# Side-chain edits to a minibinder against a YybH family protein

The target was a YybH family protein from Bacillota.

Target sequence: MSNKQAIIDKILKNEKAINERWNAGDYFGFLDCYIDDVTFVDPGIPSMFQSREEVRKKMELKFPYKEFPIVKSEYSNEKVVVSDGEDMAVLTYNLHNYIQGKNGKVLPLPLWHTTEVYQLIQGEWRIIHNHWSFAQVPELMESVQAIFTELAKED

Starting binder sequence: SYTVKEIFDGVSDKNIEMLRDNGEDDGADYVKAIQVDAGDDDYYLLMLIEYILGIVHIYVIKPNQ

The predicted pose of the binder on its target:
């Protein structure tokens, strides 16, 4: 066994710890892993950000759902591909967060996809690219089309 | 024409009503919380439309039992 399995285990452990910090209200902690010129995209921005500072400014908008805390995170399809040189890695996984509703019911949220590209820099695994998107649901396209059809009706 | 905010409010209102009509009051409460806190950034609102429809998919198409 090379160091690849140790790298895989470390990247996964650190990612899950970052998500637990987020769930506990540390919305800036994930930036610790980013390089200054990280590329980043998620569904809420018009095009790919080119810097950690742009990502940080997005996160200065507060977490909008404070009254519905994330009480559980489930991970699936975790995979880390480590380069033969052991200096680059790609983490992909799905993230399924759960909130607690006001009636006490634990409620699933829509599934995320993420891709995170890591580079070993000065002995630390840093993120050079991160892409978040929602897993596609067929009903999204149908619902959006129906809404726009209704809004286009002549009065 | 409609603004992105007007479309977002329409999507939110219709899906809150549908969730409540299907007995999914916790889901409806969560979508309402999203709507109240959404602000007015068009790209963020478009993301939230996608997110709300994902919530409806989970609770209406594959309801919890």
């Amino acid at each position: 066994m090379s160091n690849k399995q140790a790298i895989i285990d470390k990247i996964l452990k650190n990612e899950k710890a970052i998500n637990e910090r987020w769930n506990a209200g540390d919305y800036f902690g994930f930036l610790d892993c980013y390089i200054d010129d990280v590329t980043f995209v998620d569904p809420g921005i018009p095009s790919m950000f080119q810097s950690r500072e742009e990502v940080r400014k997005k996160m200065e908008l507060k977490f909008p759902y404070k009254e519905f805390p994330i009480v559980k995170s489930e991970y699936s399809n975790e995979k880390v591909v480590v380069s033969d040189g052991e200096d680059m890695a790609v983490l992909t996984y799905n993230l399924h967060n759960y909130i607690q509703g006001k009636n006490g019911k634990v409620l699933p949220l829509p599934l995320w996809h993420t891709t995170e590209v890591y580079q070993l820099i000065q002995g630390e695994w840093r993120i050079i690219h991160n892409h978040w998107s929602f897993a596609q649901v067929p009903e999204l396209m149908e619902s959006v089309q129906a809404i726009f059809t209704e809004l286009a009706k002549e009065d | 024409s409609y603004t992105v905010k007007e479309i977002f409010d329409g999507v939110s209102d219709k899906n809150i009503e549908m969730l409540r009509d299907n007995g999914e009051d916790d889901g409806a409460d969560y979508v309402k919380a999203i709507q109240v806190d959404a602000g007015d950034d068009d790209y963020y609102l478009l993301m939230l439309i996608e997110y709300i429809l994902g919530i409806v998919h989970i609770y209406v198409i594959k309801p919890n039992q």

All structures and binding outcomes here came from computation, and none was measured.

## Helices 2 and 3 against the target's loops

The first variant carried p.Asp37Gln in binder helix 2, where the aspartate only grazed target Phe63 and Pro64. Adding this edit was predicted to make binding far weaker than in the starting design, which stayed the reference (the best design so far). The variant could not be docked with confidence, and such marginal contacts did not explain so large a loss.

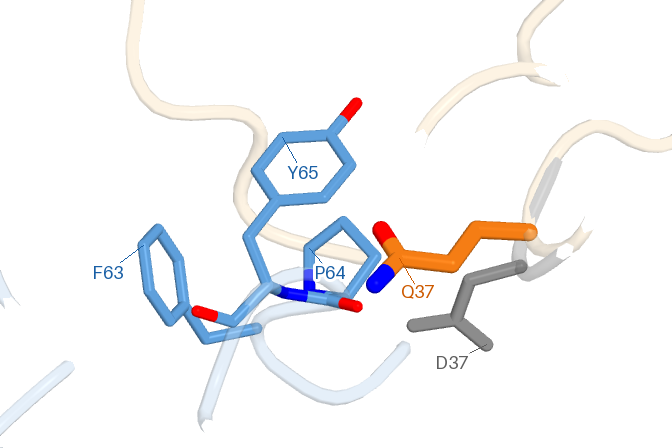
Binder p.Asp37Gln overlaid on the reference pose near target Phe63, Pro64 and Tyr65, with the old side chain gray, the new one orange and target residues blue. Dashes in these pictures mark polar contacts in a single prediction; some don't hold up in repeat predictions, and the text doesn't count them.

The next variant combined p.Tyr30Trp in helix 2 with p.Gly54Tyr in helix 3. Binder Tyr30 lay against target Tyr65, Phe68, Ile99 and Leu109, while Gly54 just brushed target Pro110. With both edits, the binder was expected to bind far less tightly. No reliable complex emerged. Either larger side chain could have crowded the interface, but their effects could not be separated.

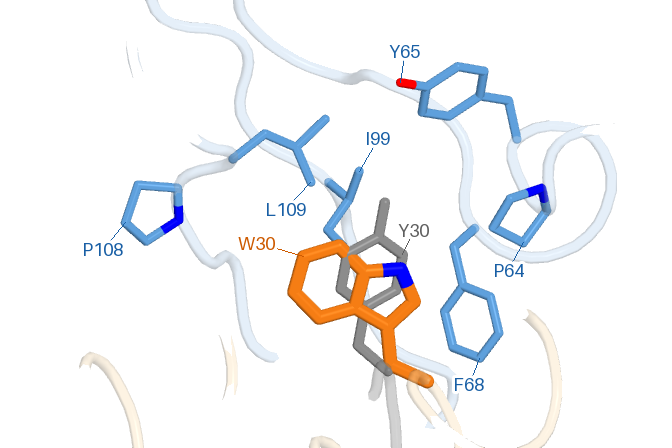
Binder p.Tyr30Trp among target Tyr65, Phe68, Ile99 and Leu109.

In helix 3, p.Glu50Leu replaced a glutamate that rested on target Phe134 and Leu140. The edit left a much weaker predicted binder, with no dependable placement. Leucine would ordinarily suit such nonpolar neighbors, so the glutamate's reach or charge may have mattered in a way the contacts did not show.

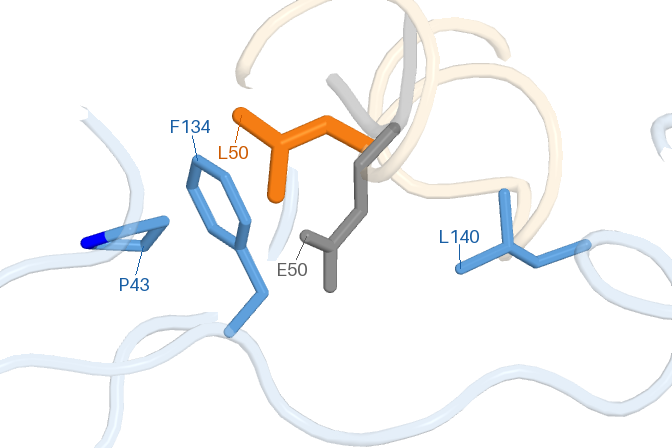
Binder p.Glu50Leu on the reference pose, with target Pro43, Phe134 and Leu140.

Earlier in that helix, p.Tyr43Phe removed the hydroxyl from a ring that leaned on target Pro46. Predicted binding went sharply downward, and the binding mode became uncertain. Since phenylalanine keeps the ring, the hydroxyl was presumably important, although no hydrogen bond from it to the target had been seen.

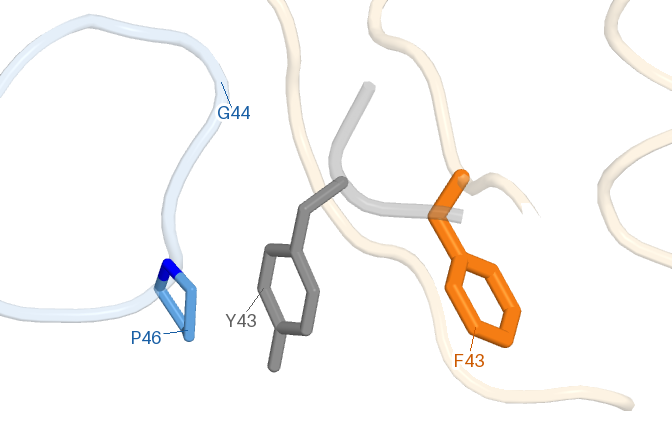
Binder p.Tyr43Phe on the reference pose, beside target Gly44 and Pro46.

The edit p.Asp26Glu lengthened a helix 2 residue that nestled against target Gly101, Asn103 and Leu107, hydrogen bonding to both the backbone and side chain of Asn103. Adding this one methylene was expected to weaken binding greatly. The complex could no longer be modelled reliably. The charge was unchanged, which suggested that this target loop needed the carboxylate at a particular distance.

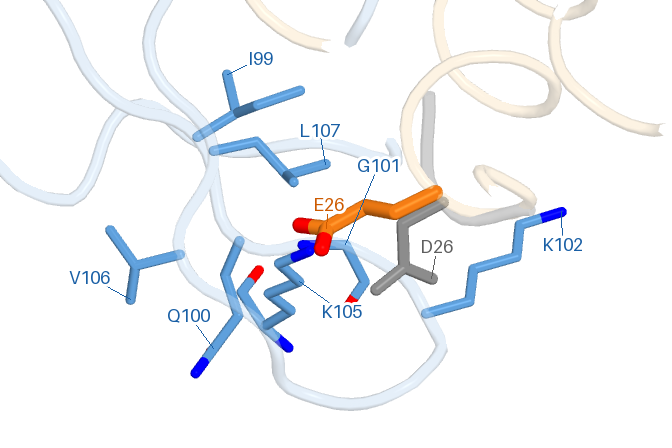
Binder p.Asp26Glu on the reference pose, near target Gly101, Lys102, Lys105 and Leu107.

In helix 3, p.Met47Phe altered a side chain fitted against target Pro43, Gly44 and Phe134. With it, the binder was predicted to bind much less tightly, and it found no convincing position. A flexible methionine could probably follow a surface that a broad, rigid ring could not.

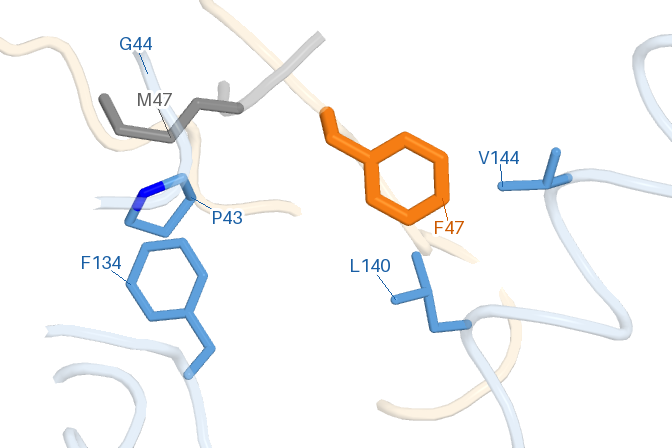
Binder p.Met47Phe on the reference pose, with target Pro43, Gly44 and Phe134.

Next, p.Gly54Arg gave a long side chain to the helix 3 position that had skimmed target Pro110. This left a stronger predicted binder, which became the reference. Binder Arg54 lay along target Pro110, Phe134 and Leu140 and hydrogen bonded to the backbone of target Ala135, while binder Leu53 lost its contact with target Leu140. Arginine likely suited the site because its aliphatic stem could cover nonpolar surface while its tip reached a backbone carbonyl.

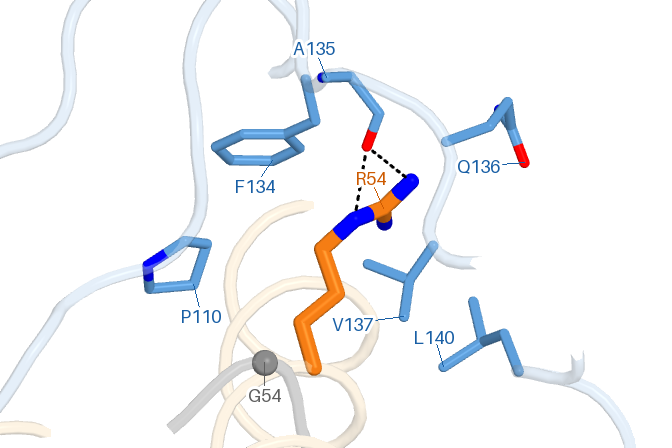
Binder p.Gly54Arg with target Pro110, Phe134, Ala135 and Leu140.

## Around target Phe68 and the Ile99 to Pro108 hairpin

In helix 2, p.Ala33Tyr enlarged a residue whose methyl group met target Pro64 and Phe68. The direction for computed binding was steeply down. No trustworthy structure of the complex resulted, plausibly because the helix ran too close to the target loop to admit a ring.

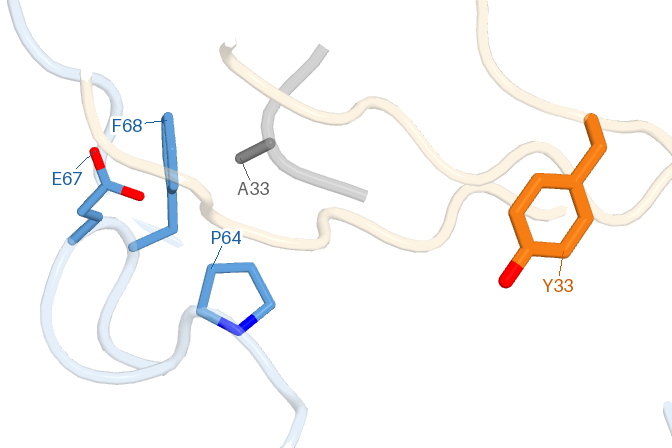
Binder p.Ala33Tyr on the reference pose, facing target Pro64, Glu67 and Phe68.

The helix 3 edit p.Tyr59Asp replaced a tyrosine that covered target Leu107 and Pro108 and hydrogen bonded to the latter's backbone. Adding it made about no difference to predicted binding, so the reference kept Tyr59. The aspartate still touched target Pro108. Meanwhile, binder Asp26 lost contact with target Leu107 and gained a hydrogen bond to the backbone of target Lys102. Either that bond compensated, or the tyrosine had contributed less than its contacts implied.

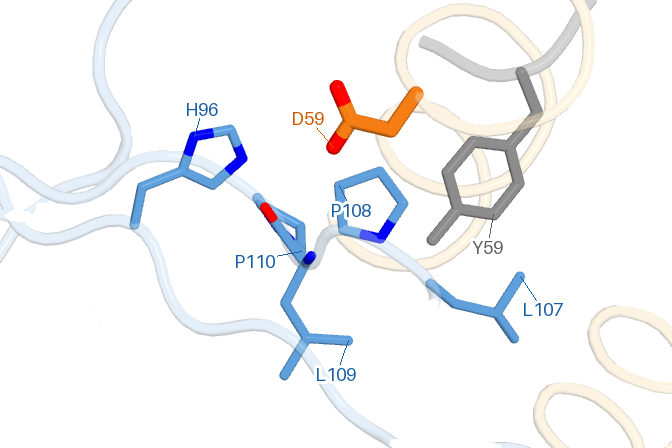
Binder p.Tyr59Asp beside target Leu107, Pro108, Leu109 and Pro110.

Another variant carried p.Asp26Tyr. In the reference, this aspartate contacted target Gly101, Asn103, Lys105 and Leu107, with hydrogen bonds to the Asn103 side chain and the backbones of Asn103 and Lys105. With tyrosine there, the binder was expected to hold far less tightly. Its placement was unreliable, probably because a bulky ring could not reproduce that compact polar network.

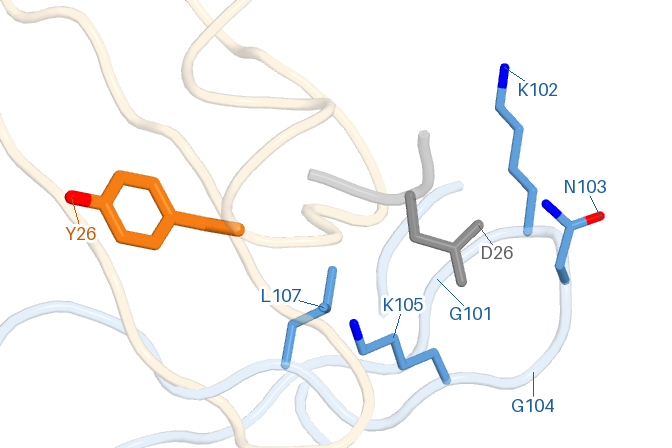
Binder p.Asp26Tyr on the reference pose, near target Gly101, Asn103, Lys105 and Leu107.

The pair p.Asp26Asn and p.Asp29Asn neutralized that same aspartate and a helix 2 neighbor that rested on target Phe68. Together they left a far weaker binder in the prediction, without a credible bound arrangement. Asparagine is about the size of aspartate, so lost charge or altered hydrogen bonding was a likelier cause than crowding.

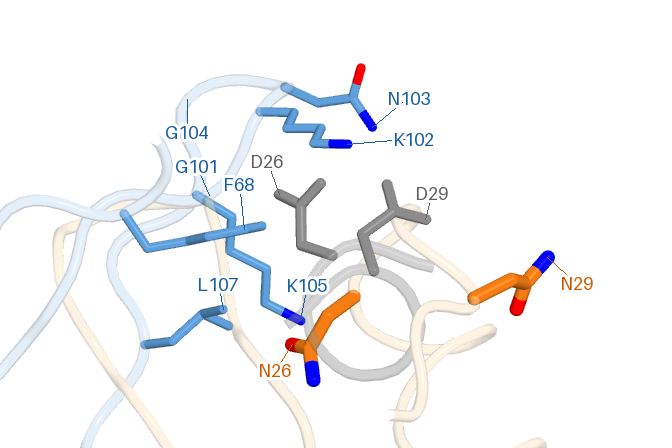
Binder p.Asp26Asn and p.Asp29Asn on the reference pose, with target Phe68, Gly101, Asn103 and Lys105.

Then p.Asp29Asn was made alone, at the position against target Phe68. Predicted binding moved downward, though less than for the pair. The asparagine hardly reached target Phe68, and a new contact between binder Ile58 and target Pro108 evidently did not compensate. The comparison suggested that binder Asp29 mattered in itself and that p.Asp26Asn had added a further cost.

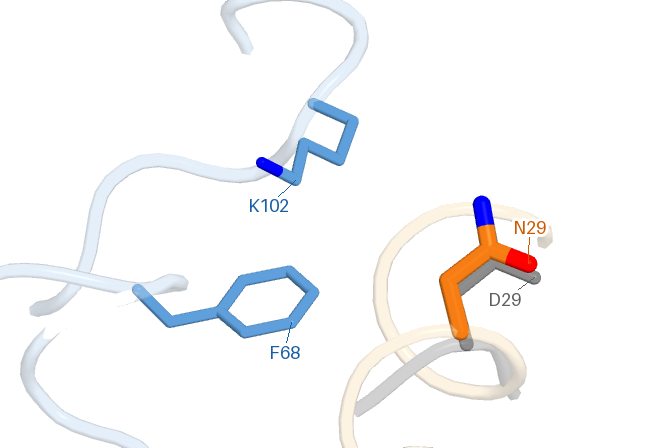
Binder p.Asp29Asn with target Phe68 and Lys102.

## The Val137 to Ser143 stretch and Glu67 of the target

Late in helix 3, p.His57Phe replaced a histidine that touched target Val137, Glu139, Leu140 and Ser143 and hydrogen bonded to that serine. Adding the edit was expected to leave binding about the same, and it was not carried forward. The phenylalanine kept only target Glu139 and Leu140 as partners, so the histidine's hydrogen bond appeared dispensable when another ring took its place.

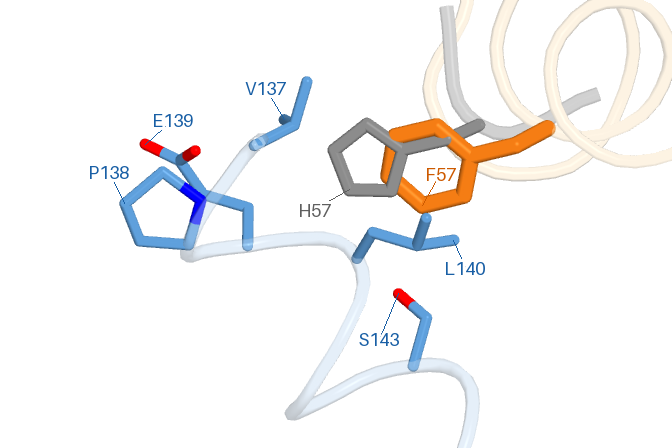
Binder p.His57Phe near target Val137, Glu139, Leu140 and Ser143.

The following variant combined p.His57Tyr, at that same histidine, with p.Val36Arg in helix 2, where valine had no consistent target contact. With both, the binder was predicted to bind more tightly, and it became the reference. Binder Arg36 formed a salt bridge with target Glu67, and Tyr57 settled against target Val137 and Glu139. Binder Leu48 and Ile58 also picked up target Phe63 and Pro108, respectively. The new charge pair was a plausible contributor, but neither edit was tested alone.

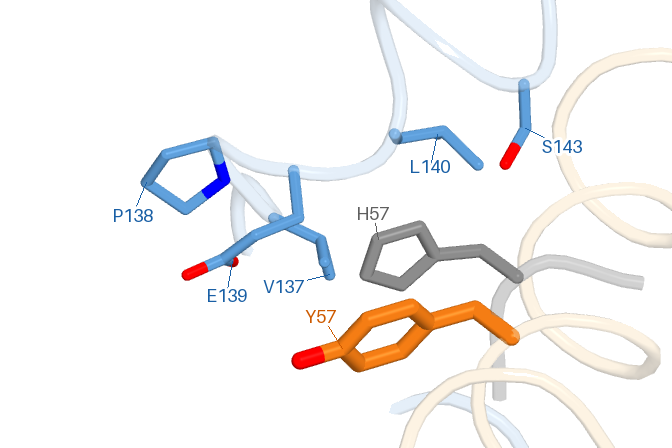
Binder p.His57Tyr near target Val137, Glu139, Leu140 and Ser143.

## Nonpolar surfaces at target Phe134 and Leu107

On this background, p.Met47Phe was made again, with the methionine now touching target Phe63 as well as Pro43, Gly44 and Phe134. It left a much poorer predicted binder that could not be placed with confidence. The same result in two backgrounds strengthened the inference that shape mattered here beyond simple hydrophobicity.

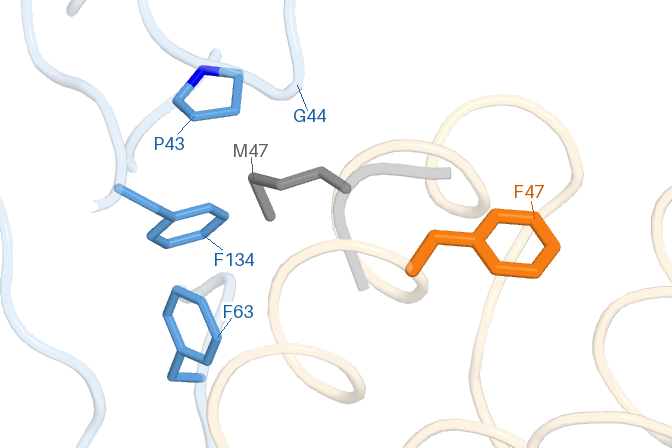
Binder p.Met47Phe on the reference pose, among target Pro43, Gly44, Phe63 and Phe134.

In helix 2, p.Gly27Met added a side chain where glycine had only glanced off target Leu107. Modelled binding went upward, making this the new reference. The methionine pressed against that leucine, and binder Tyr30 gained contact with target Tyr65, while binder Leu53 and Ile58 let go of target Ile147 and Pro108, respectively. Better coverage of the leucine likely helped, and replacing glycine may also have steadied the helix.

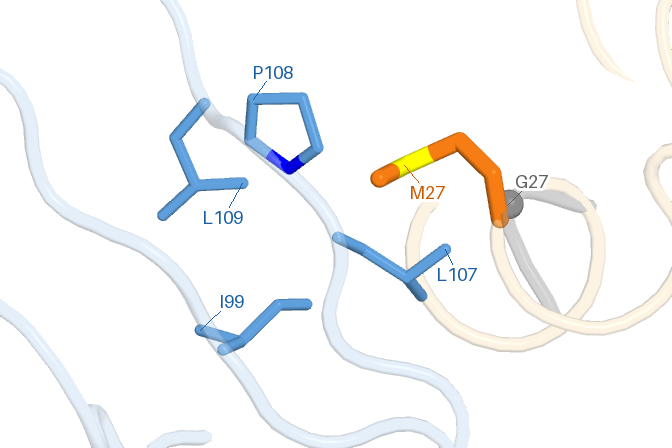
Binder p.Gly27Met with target Ile99, Leu107, Pro108 and Leu109.

## The target's C-terminal helix and the interface rim

Two helix 3 edits came together, p.Glu50Arg and p.Ile61Lys. The glutamate had sat against target Phe134 and the isoleucine against target Ser143. Adding both was predicted to weaken binding, so the reference stood. Binder Arg50 found no lasting partner, and Lys61 only skimmed target Glu142 and Ser143. Binder Tyr2 gained contacts with target Leu151 and Glu154, but binder Lys14 lost its salt bridge to that glutamate. Lost packing at either edited site could have contributed.

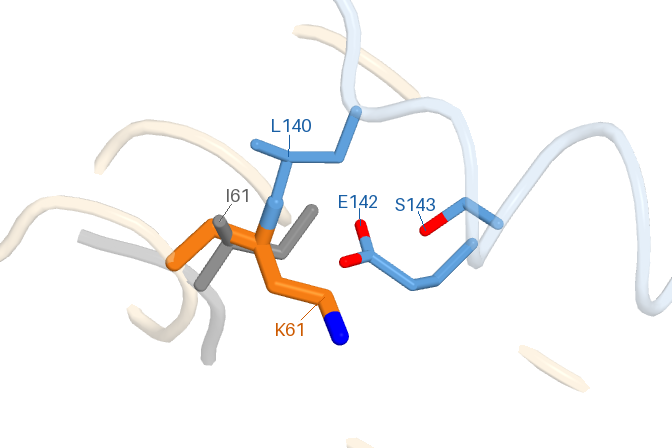
Binder p.Ile61Lys beside target Leu140, Glu142 and Ser143.

In helix 1, p.Asn15Ala trimmed a residue with no persistent target contact. With this edit, the binder was expected to bind more tightly, and it became the reference. The alanine merely brushed target Ile147. Elsewhere, binder Val11 met target Phe148, binder Val56 met target Ile147, and binder Gln65 hydrogen bonded to target Glu142, while binder Asp26 lost target Leu107. The benefit was probably indirect, perhaps because alanine favors a helix more than asparagine does.

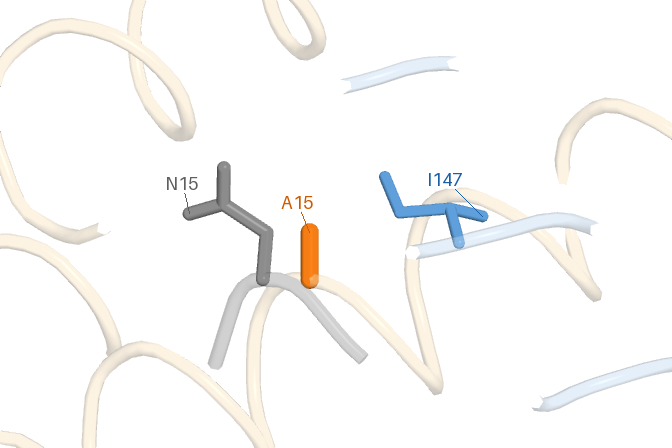
Binder p.Asn15Ala next to target Ile147.

In the loop before helix 2, p.Glu24Lys reversed a charge that had formed a salt bridge with target Lys105. The edit left an about equally good predicted binder and was not kept. The new lysine had no stable target contact, while binder Asp26 regained target Leu107. The bridge was apparently worth little, as is common for charge pairs exposed to water.

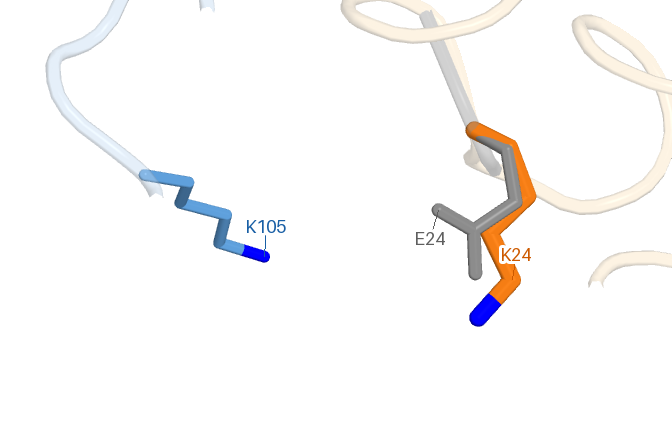
Binder p.Glu24Lys next to target Lys105.

## The interface as a whole

The best design carried p.Asn15Ala, p.Gly27Met, p.Val36Arg, p.Gly54Arg and p.His57Tyr. It was predicted to bind far better than the start, with a confidently modelled interface.

Final binder sequence: SYTVKEIFDGVSDKAIEMLRDNGEDDMADYVKAIQRDAGDDDYYLLMLIEYILRIVYIYVIKPNQ

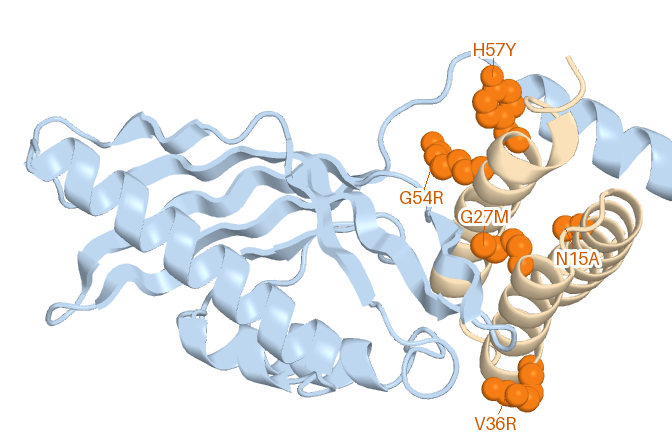
The final complex, with the target pale blue, the binder pale orange and side chains that differ from the start as orange spheres.

On binder helix 2, the predictions favored a short carboxylate at position 26, hydrogen bonded to target Asn103, and methionine at 27 over target Leu107. Around target Phe68 they preferred binder Asp29, Tyr30 and a small Ala33. On helix 3 they favored Tyr43 with its hydroxyl, a flexible Met47, Glu50, and an Arg54 able to span the target's Pro110, Phe134 and Leu140 patch and reach its backbone. Binder Arg36, opposite target Glu67, and Tyr57 were supported as a pair.

Helix 1 supplied nonpolar Ile7 and Val11 to the target's Ile147 and Phe148 surface, and did better with alanine at 15. Binder positions 24, 57 and 59 tolerated the substitutions tried, despite their salt bridge or hydrogen bonds.

The predictions argued against rings at binder positions 26, 33 and 47, against enlarging 30 and 54 together with aromatics, and against placing positive charges at both 50 and 61. They also disfavored modest changes to binder Asp26, Asp29, Asp37 and Tyr43, where even a chemically similar replacement lowered predicted binding.